# Designing a minibinder against a Pseudoalteromonas orphan protein

A helical surface that mixes greasy and polar side chains poses a double problem. A binder gains by covering the nonpolar patches, but any polar group it buries along the way needs a new partner to replace the water it loses. Our target, an orphan protein from Pseudoalteromonas (or possibly one domain of it), has such a surface, and the binder is an 83-residue helical minibinder.

Target sequence: MSSDKNILNLTNSEMTVLISALALAESRYISDIQLFEANLDLSSIPQPEFTKALISYKERLSICESLSQKLINLPMTLKASK

Starting binder: DIEEIKKAIKYLKKLIEELEESDDQETKNLGKVLKKNVKFSEKAVEELEESEDEEDEEARAYIASLFGQSISMLIDAIIWLKQ

This is the structural model for those sequences.
Amino acid sequence: MSSDKNILNLTNSEMTVLISALALAESRYISDIQLFEANLDLSSIPQPEFTKALISYKERLSICESLSQKLINLPMTLKASK
Amino acid sequence: DIEEIKKAIKYLKKLIEELEESDDQETKNLGKVLKKNVKFSEKAVEELEESEDEEDEEARAYIASLFGQSISMLIDAIIWLKQ
């Protein structure tokens, strides 16, 4: 168990929806990051607020990737606990 | 049962290839994300197949059901996106 104090009871349908929603969010974050990086490359003067947004999006993408892996690996975790 | 899951993964891989061939970058990126998810599912199926032990039949059926639902959801999402 991670150090989190929140515990969720998720149905199989809820798990399935979460995996799908996370995949869509990851795709969107990847696309947004690509757009931001292209705009930074075109600018001769970096804008601090665009840089902060890019860092935030990369952090959110990383969190989504971690959550996706945890959910996809959950059946293996349940097997190991038996 | 495991063979049905393997067939679904093969079908899902074909759908993902179509996503990666899209002209839309967001659709291509979705294909990349789903491809990674499929690789984890393949690894899990291999481990499930190696642990076919009747002592764990109920747990194995539950885990297979979770994989089946996850794969079904990914297929449905791809079909919806192709509309």
């Amino acid at each position: 168990m991670s150090s989190d104090k929140n515990i969720l009871n998720l149905t199989n349908s809820e798990m399935t929806v979460l995996i799908s929603a996370l995949a869509l969010a990851e795709s969107r974050y990847i696309s947004d990051i690509q757009l931001f990086e292209a705009n930074l490359d075109l600018s001769s003067i970096p804008q601090p607020e665009f840089t902060k947004a890019l860092i935030s999006y990369k952090e959110r993408l990383s969190i989504c990737e971690s959550l996706s892996q945890k959910l996809i690996n959950l059946p293996m975790t349940l097997k190991a606990s038996k | 049962d495991i063979e049905e899951i393997k067939k679904a993964i093969k079908y899902l891989k074909k759908l993902i290839e179509e996503l990666e061939e899209s002209d839309d970058q967001e659709t291509k990126n979705l294909g990349k994300v789903l491809k990674k998810n499929v690789k984890f599912s393949e690894k899990a199926v291999e481990e499930l197949e190696e642990s076919e032990d009747e002592e764990d039949e109920e747990a194995r059926a539950y885990i297979a059901s979770l994989f089946g639902q996850s794969i079904s959801m990914l297929i449905d999402a791809i079909i919806w996106l192709k509309q």

All complexes here are predicted structures, and every effect on binding is judged by computation rather than measured.

The binder meets the target with its second and third helices. Each candidate is made from the best design so far, called the template, and compared with it. Edits come in groups, so a single edit can seldom take the credit or blame. Residues belong to the binder unless marked as the target's.

## Candidate 1: Leu30Arg, Phe40Lys, Ala59Asn

In helix 2, Leu30 lies against target Ala23 and Ser27, and Phe40 against target Gln69 and Ile72. Ala59, in helix 3, has no lasting contact.

The modelled interaction gets weaker, and the binder finds no reliable placement. Putting positive charges on two packing positions is a plausible cause.

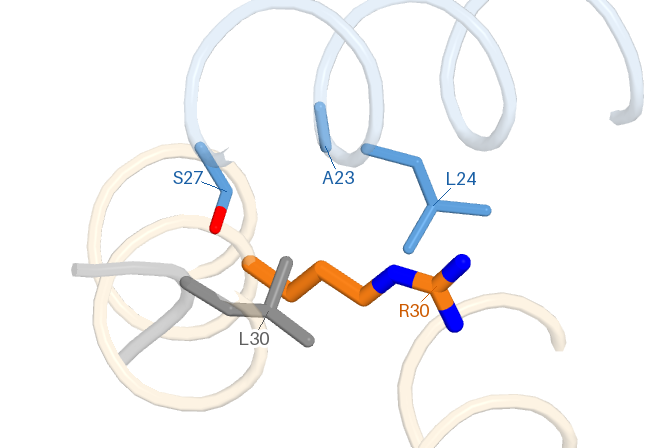
Leu30Arg, overlaid on the template's pose, near target Ala23, Leu24 and Ser27, with the old side chain gray, the new one orange and target residues blue. In every panel, a dashed line is a polar contact in that particular model; the discussion ignores those that don't recur across predictions.

## Candidate 2: Ser41Asp, Leu66Gln, Leu81Val

Ser41 in helix 2 grazes target Ile72. In helix 3, Leu66 rests on target Pro75 and Leu81 on target Leu24.

This candidate is predicted to bind more weakly, and its position is uncertain. Aspartate and glutamine may be poor neighbours for nonpolar side chains, while valine has less reach than leucine.

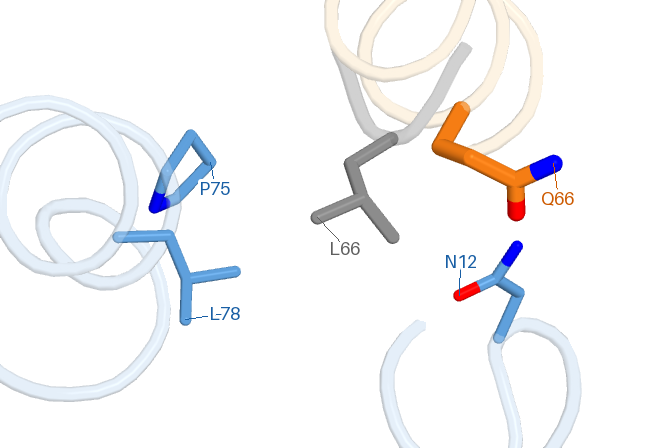
Leu66Gln, overlaid on the template's pose, with target Asn12, Pro75 and Leu78.

## Candidate 3: Lys36His, Ser41Met, Tyr62Val

Lys36 in helix 2 forms a salt bridge with target Glu65. Ser41 only brushes the target, and Tyr62 in helix 3 has no steady partner.

The result is a weaker modelled interaction with no trustworthy pose. Histidine is shorter than lysine and mostly uncharged, so it probably cannot keep the salt bridge.

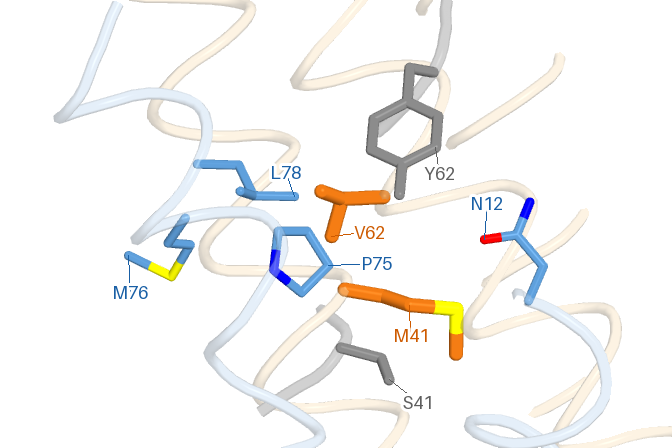
Tyr62Val and Ser41Met, overlaid on the template's pose, with target Asn12, Pro75, Met76 and Leu78.

## Candidate 4: Lys36Leu, Phe40Tyr, Ser51Pro

These edits alter the lysine paired with target Glu65, the ring on target Gln69 and Ile72, and a loop serine with no stable contact.

Predicted binding is weaker, and no clear arrangement emerges. Leucine cannot form a salt bridge, and tyrosine's extra hydroxyl may lack room or a partner.

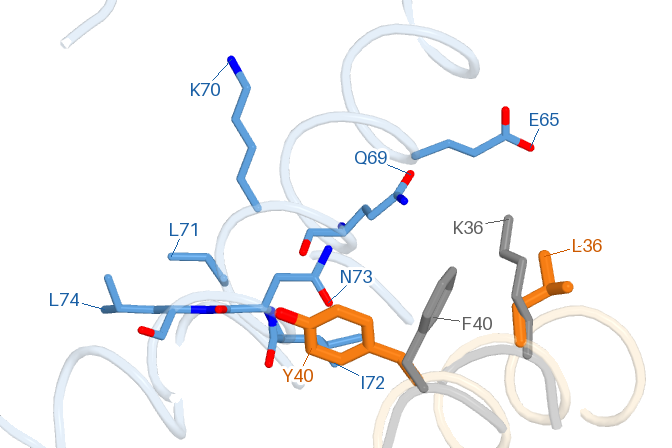
Phe40Tyr and Lys36Leu, overlaid on the template's pose, near target Glu65, Gln69, Ile72 and Asn73.

## Candidate 5: Leu30Gln, Leu66Met, Leu81Lys

The leucines being replaced cover target Ala23 and Ser27 (Leu30), target Pro75 (Leu66) and target Leu24 (Leu81).

The modelled interaction weakens and the docking is unresolved. Methionine stays nonpolar, but glutamine and lysine likely make poorer covers for these patches.

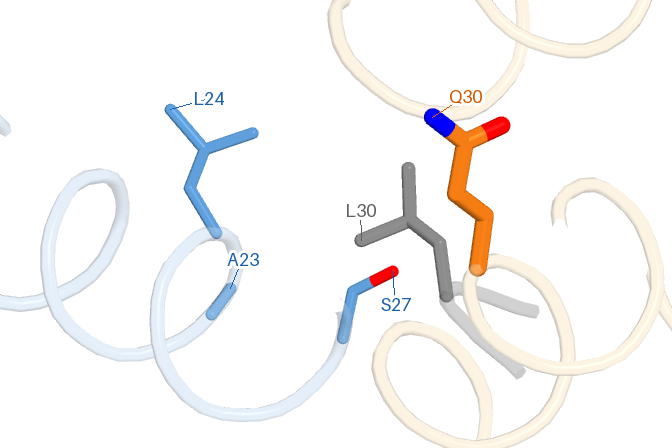
Leu30Gln beside target Ala23, Leu24 and Ser27.

## Candidate 6: Gln25Leu, Ser51Val, Met73Val

Gln25 in helix 2 just reaches target Gln34, and Ser51 makes no steady contact from its loop. Met73 in helix 3 leans on target Thr16.

This candidate is predicted to bind more tightly and becomes the template. Leu25 packs against target Ser31 and Leu35, and Val73 against target Asn12, Met15 and Thr16, while Val51 stays unengaged. The gain probably comes from the new leucine pairing, a closer fit of the compact valine, or both.

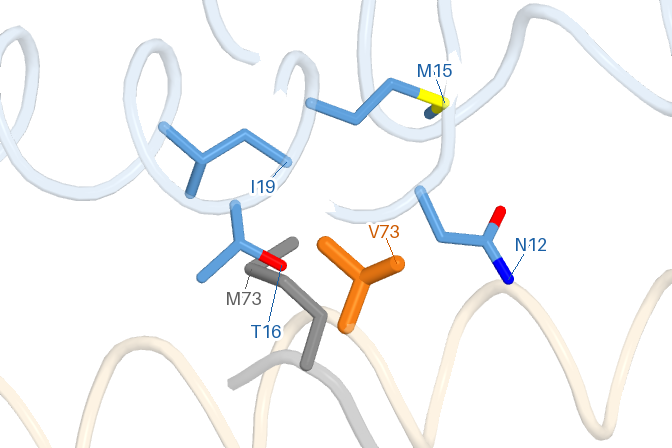
Met73Val, with the old binder overlaid on the new pose, among target Asn12, Met15, Thr16 and Ile19.

## Candidate 7: Lys36Arg, Asn37Ile, Ser70Val

Lys36 pairs with target Glu65. Its neighbour Asn37 sits against target Ile72, which Ser70 in helix 3 also skims.

The modelled interaction gets much weaker, with no dependable pose. Arginine keeps the charge, so suspicion falls more on the branched side chains, though nothing separates the edits.

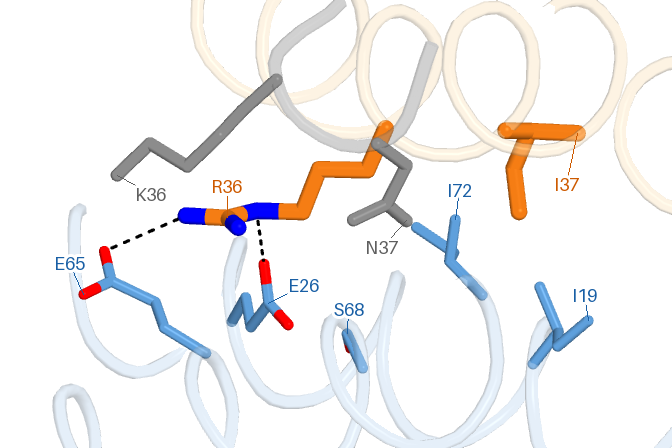
Lys36Arg and Asn37Ile with target Ile19, Glu26, Glu65, Ser68 and Ile72.

## Candidate 8: Lys36Arg, Asn37Ile, Gln83Asn

The same edits at the target Glu65 and Ile72 contacts now accompany one at the terminal Gln83, which has no regular partner.

Again the design is predicted to bind far more weakly and cannot be placed with confidence. The loss therefore does not require Ser70Val, which points to the shared pair. Isoleucine branches close to the backbone and may not fit where asparagine does.

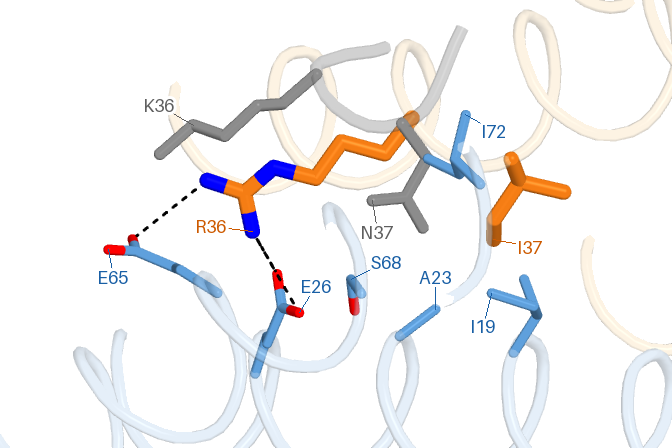
Lys36Arg and Asn37Ile among target Ile19, Ala23, Glu26, Glu65, Ser68 and Ile72.

## Candidate 9: Asn37Lys, Phe40Arg, Ala77Gln

Asn37 and Phe40 both contact target Ile72. Ala77 in helix 3 lightly touches target Thr16, Ile19 and Ser20.

A much weaker modelled interaction follows, without a settled pose. Long cations may be unwelcome around the target's isoleucine, and glutamine may crowd the space at position 77.

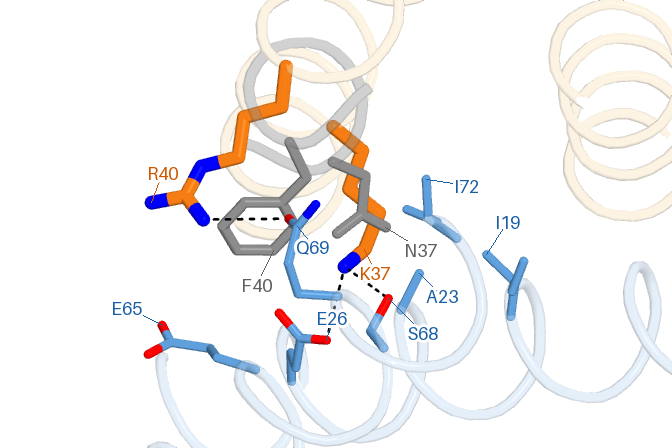
Asn37Lys and Phe40Arg near target Ile19, Glu26, Glu65, Gln69 and Ile72.

## Candidate 10: Asn37Val, Val45Phe, Ala77Asn

Asn37, on target Ile72, and Ala77, close to target Ile19, are edited along with Val45, a helix 2 residue without a steady contact.

Predicted binding is far weaker, and the placement is unreliable. Isoleucine, lysine and valine at 37 have now all accompanied large losses, suggesting that asparagine's shape and neutral polarity matter. Enlarging Ala77 may add to the loss.

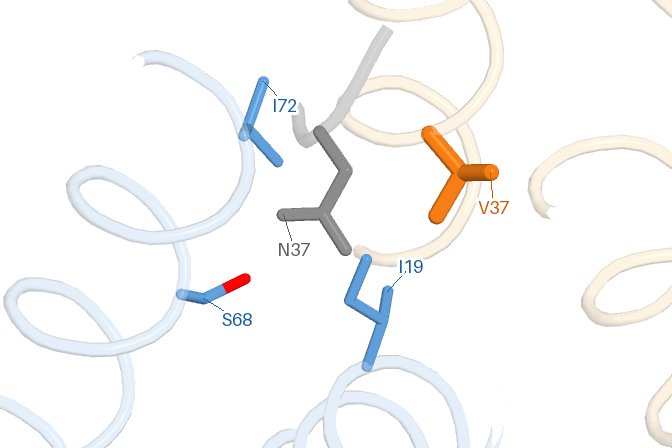
Asn37Val beside target Ile19, Ser68 and Ile72.

## Candidate 11: Asn29Tyr, Leu30Asn, Leu81Pro

In helix 2, Asn29 hydrogen-bonds to target Ser31 and Gln34, and Leu30 covers target Ala23 and Ser27. Leu81 touches target Ser20 and Leu24.

The modelled interaction becomes much weaker, and no convincing complex forms. Each edit is suspect: tyrosine removes a hydrogen-bonding amide, asparagine offers little nonpolar surface, and proline can disrupt the end of helix 3.

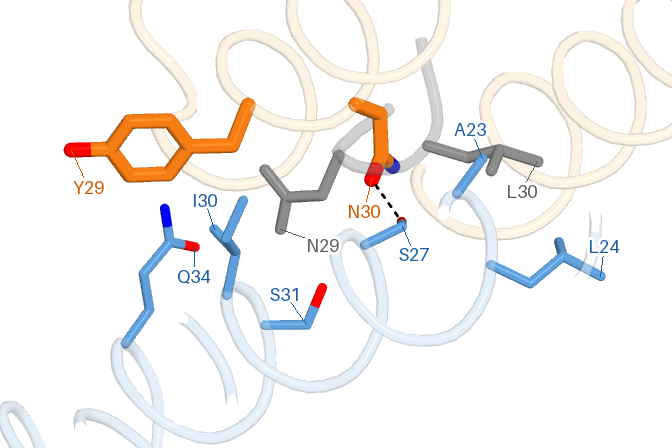
Asn29Tyr and Leu30Asn with target Ala23, Leu24, Ser27, Ile30, Ser31 and Gln34.

## Candidate 12: Glu26Asp, Phe40Trp, Val73Leu

Glu26 in helix 2 makes a salt bridge with target Arg28 and a backbone hydrogen bond to target Ser27. Phe40 lies on target Gln69 and Ile72, and Val73 on target Asn12, Met15 and Thr16.

This candidate is predicted to bind much more weakly, its pose left in doubt. Each edit keeps the chemical class but changes size, so shape is the likely trouble, perhaps crowding by tryptophan or leucine.

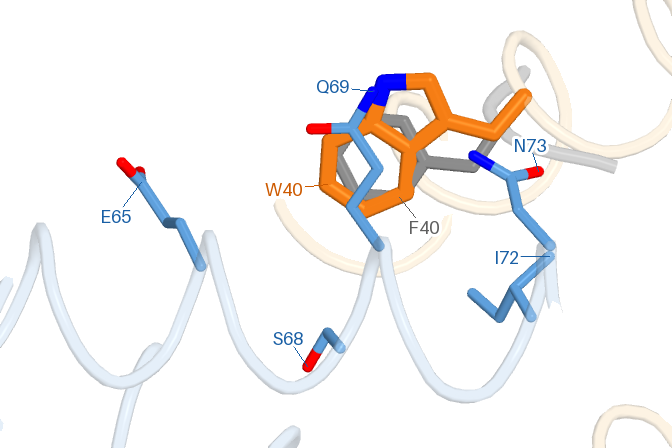
Phe40Trp beside target Glu65, Ser68, Gln69, Ile72 and Asn73.

## Candidate 13: Tyr62Asp, Gln69Ser, Val73Lys

All these edits lie in helix 3. In this template Tyr62 rests on target Lys79, Gln69 hydrogen-bonds to target Asn12, and Val73 packs around target Thr16.

The modelled interaction gets weaker. Asp62 gains a salt bridge with target Lys79, but Ser69 loses contact and Lys73 moves onto target Met15 and Ile19. The new ion pair apparently cannot repay a lost hydrogen bond and a charge placed among nonpolar residues.

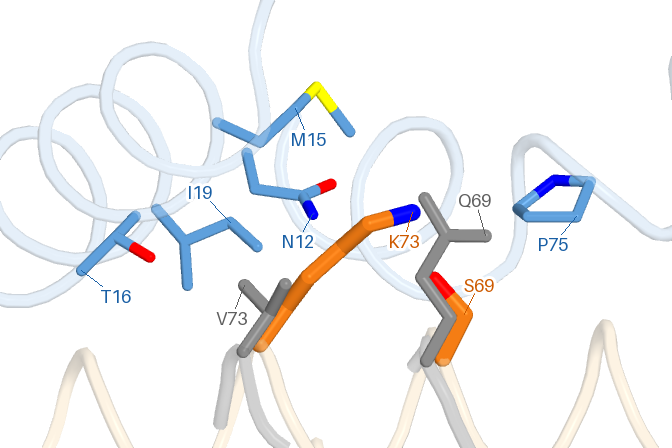
Val73Lys and Gln69Ser with target Asn12, Met15, Thr16, Ile19 and Pro75.

## Candidate 14: Leu34Gln, Ala44Thr, Leu48Arg

Along helix 2, Leu34 grazes target Ala23, while Ala44 and Leu48 contact target Met76.

Weaker binding is predicted. Gln34 packs on target Ala23, and Thr44 and Arg48 still reach target Met76, but the arginine lies near the like charge of target Lys79. The binder shifts, and Ile63, Leu66 and Leu81 lose their contacts with target Lys79, Pro75 and Leu24, respectively. Charge repulsion may drive this movement.

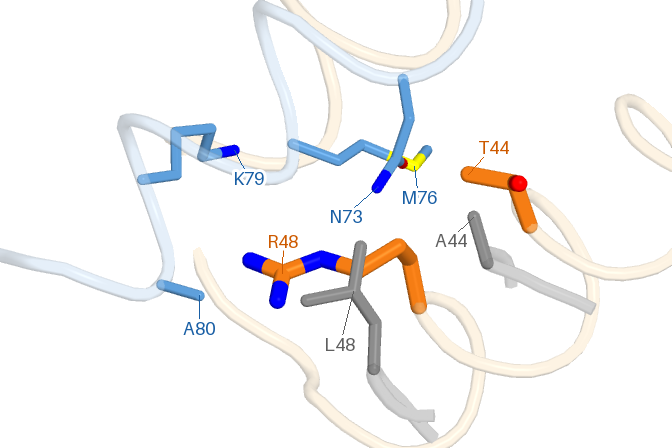
Ala44Thr and Leu48Arg near target Asn73, Met76, Lys79 and Ala80.

## Candidate 15: Lys36Arg, Phe40Gln, Phe67Tyr

Lys36 pairs with target Glu65, Phe40 covers target Gln69 and Ile72, and Phe67 in helix 3 skims target Met76.

The modelled interaction gets stronger, and these edits pass into the template. Arg36 switches its salt bridge to target Glu26. Gln40 keeps the old packing and adds hydrogen bonds to target Asn73 and the backbone of target Gln69, while Tyr67 settles on target Pro75 and Met76.

A slim, neutral amide seems to suit position 40 better than the rings or cations tried there. Since arginine at 36 is tolerated here, Asn37Ile is the likelier culprit in candidates 7 and 8.

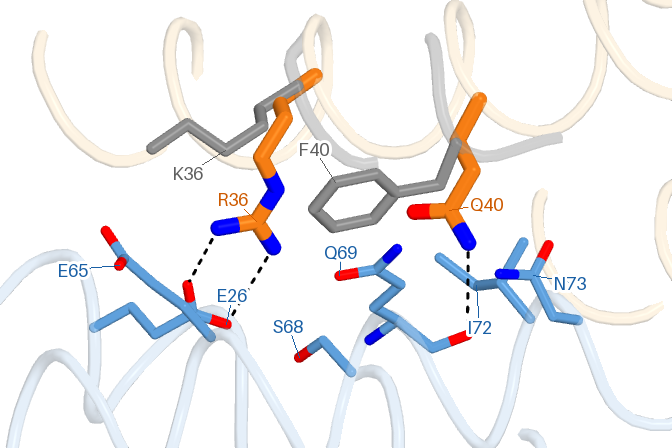
Phe40Gln and Lys36Arg with target Glu26, Glu65, Gln69, Ile72 and Asn73.

## Candidate 16: Leu30Tyr, Leu66Phe, Ser70Val

Leu30 now covers target Ala23, Leu24 and Ser27. Leu66 rests on target Pro75, and Ser70 brushes target Ile72 and Pro75.

This design is predicted to bind far more tightly and takes over as the template. Phe66 spans target Asn12, Met15, Thr16 and Pro75. Tyr30 keeps the leucine's packing partners, and Val70 just touches target Thr16 and Ile19. Tyr67 gains a hydrogen bond to the backbone of target Ile72, though those from positions 26 and 30 to target Ser27, and from Gln69 to target Asn12, disappear.

The broad phenylalanine ring, reaching further across the target than leucine, is the most visible explanation, but no candidate tests it alone.

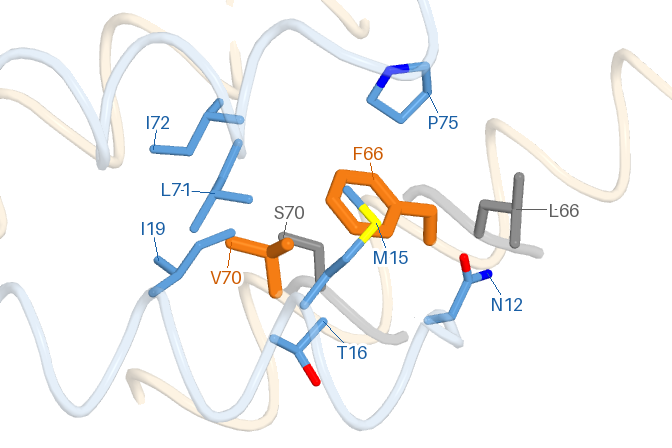
Leu66Phe and Ser70Val, with the old binder overlaid on the new pose, near target Asn12, Met15, Thr16, Ile19, Ile72 and Pro75.

## Candidate 17: Leu25Gln, Glu26Asp, Ala44Ile

Leu25 packs against target Ser31, Gln34 and Leu35, and Glu26 against target Ser27 and Arg28. Ala44 now only grazes target Met76.

The modelled interaction weakens. Asp26 makes a salt bridge with target Arg28 and a hydrogen bond to target Ser31, and Ile44 reaches target Ile72, Asn73 and Met76. However, Gln25 scarcely touches the target, and Tyr67 loses target Met76. Lost leucine packing and displacement by the bulkier Ile44 may outweigh the additions.

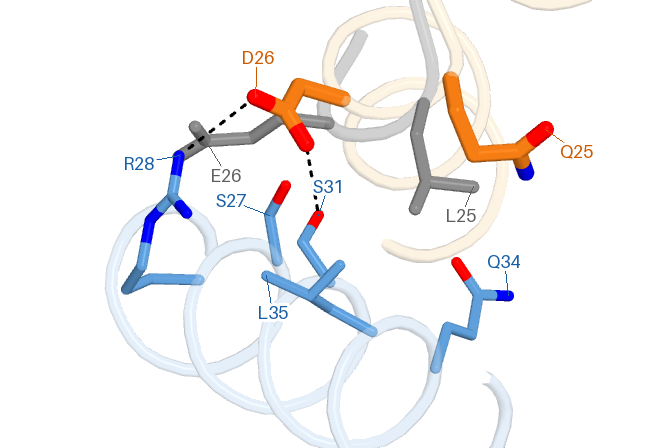
Glu26Asp and Leu25Gln with target Ser27, Arg28, Ser31, Gln34 and Leu35.

## Candidate 18: Leu25Gln, Ala44Ile, Glu55Ile

The same edits beside target Leu35 and Met76 are combined with one at Glu55, a loop residue with no lasting contact.

Much weaker binding is predicted. Gln25 again makes only a glancing contact, Ile44 presses on target Ile72 and Met76, and Ile55 stays unengaged. The pose shifts, costing Glu26 its packing on target Arg28 and Ile63 its packing on target Pro75. The repeated loss implicates the shared edits, although the contacts do not explain why it is larger here.

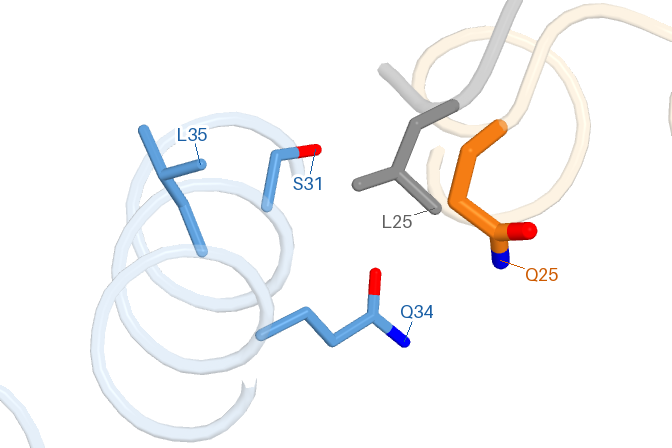
Leu25Gln beside target Ser31, Gln34 and Leu35.

## The resulting design

Candidate 16 is the best overall, carrying the edits of candidates 6 and 15 along with its own. Its interface is modelled with confidence, and it is predicted to bind far more tightly than the starting binder.

Final binder: DIEEIKKAIKYLKKLIEELEESDDLETKNYGKVLKRNVKQSEKAVEELEEVEDEEDEEARAYIASFYGQVISVLIDAIIWLKQ

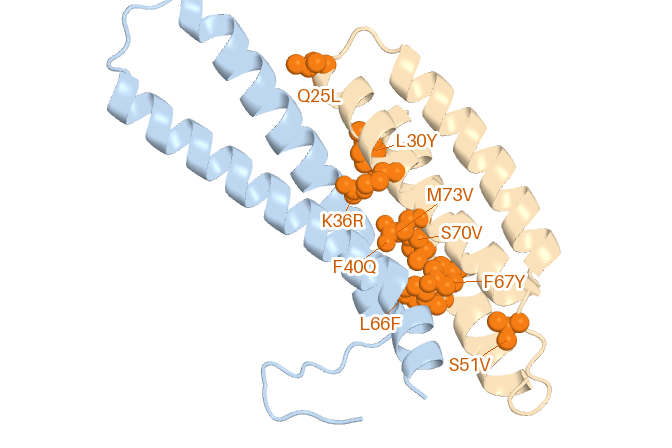
The final complex, with the target pale blue, the binder pale orange and side chains that differ from the start as orange spheres.

## What this target wants

On helix 2, the predictions favor nonpolar or aromatic side chains over the target's greasy patches: Leu25 on target Leu35, and Tyr30 on target Ala23 and Leu24. They favor neutral amides where packing and polar groups meet: Asn29 at target Ser31 and Gln34, Asn37 at target Ile72, and Gln40 at target Gln69 and Asn73. Arg36 supplies a positive charge for target Glu26.

On helix 3, they favor rings: Phe66 between target Met15 and Pro75, Tyr67 at target Ile72 and Met76, and Tyr62 at target Asn12. Ile63 adds packing on target Pro75 and Lys79, and a compact valine at 73 fits against target Thr16.

The predictions disfavor replacing Asn37, nonaromatic polar residues at 25 or 30, cations or larger rings at 40, added bulk at 44, 73 or 77, and positive charge near target Lys79. These lessons all come from grouped edits, so each is a tendency rather than a rule. A new salt bridge does not ensure tighter predicted binding when packing is lost nearby.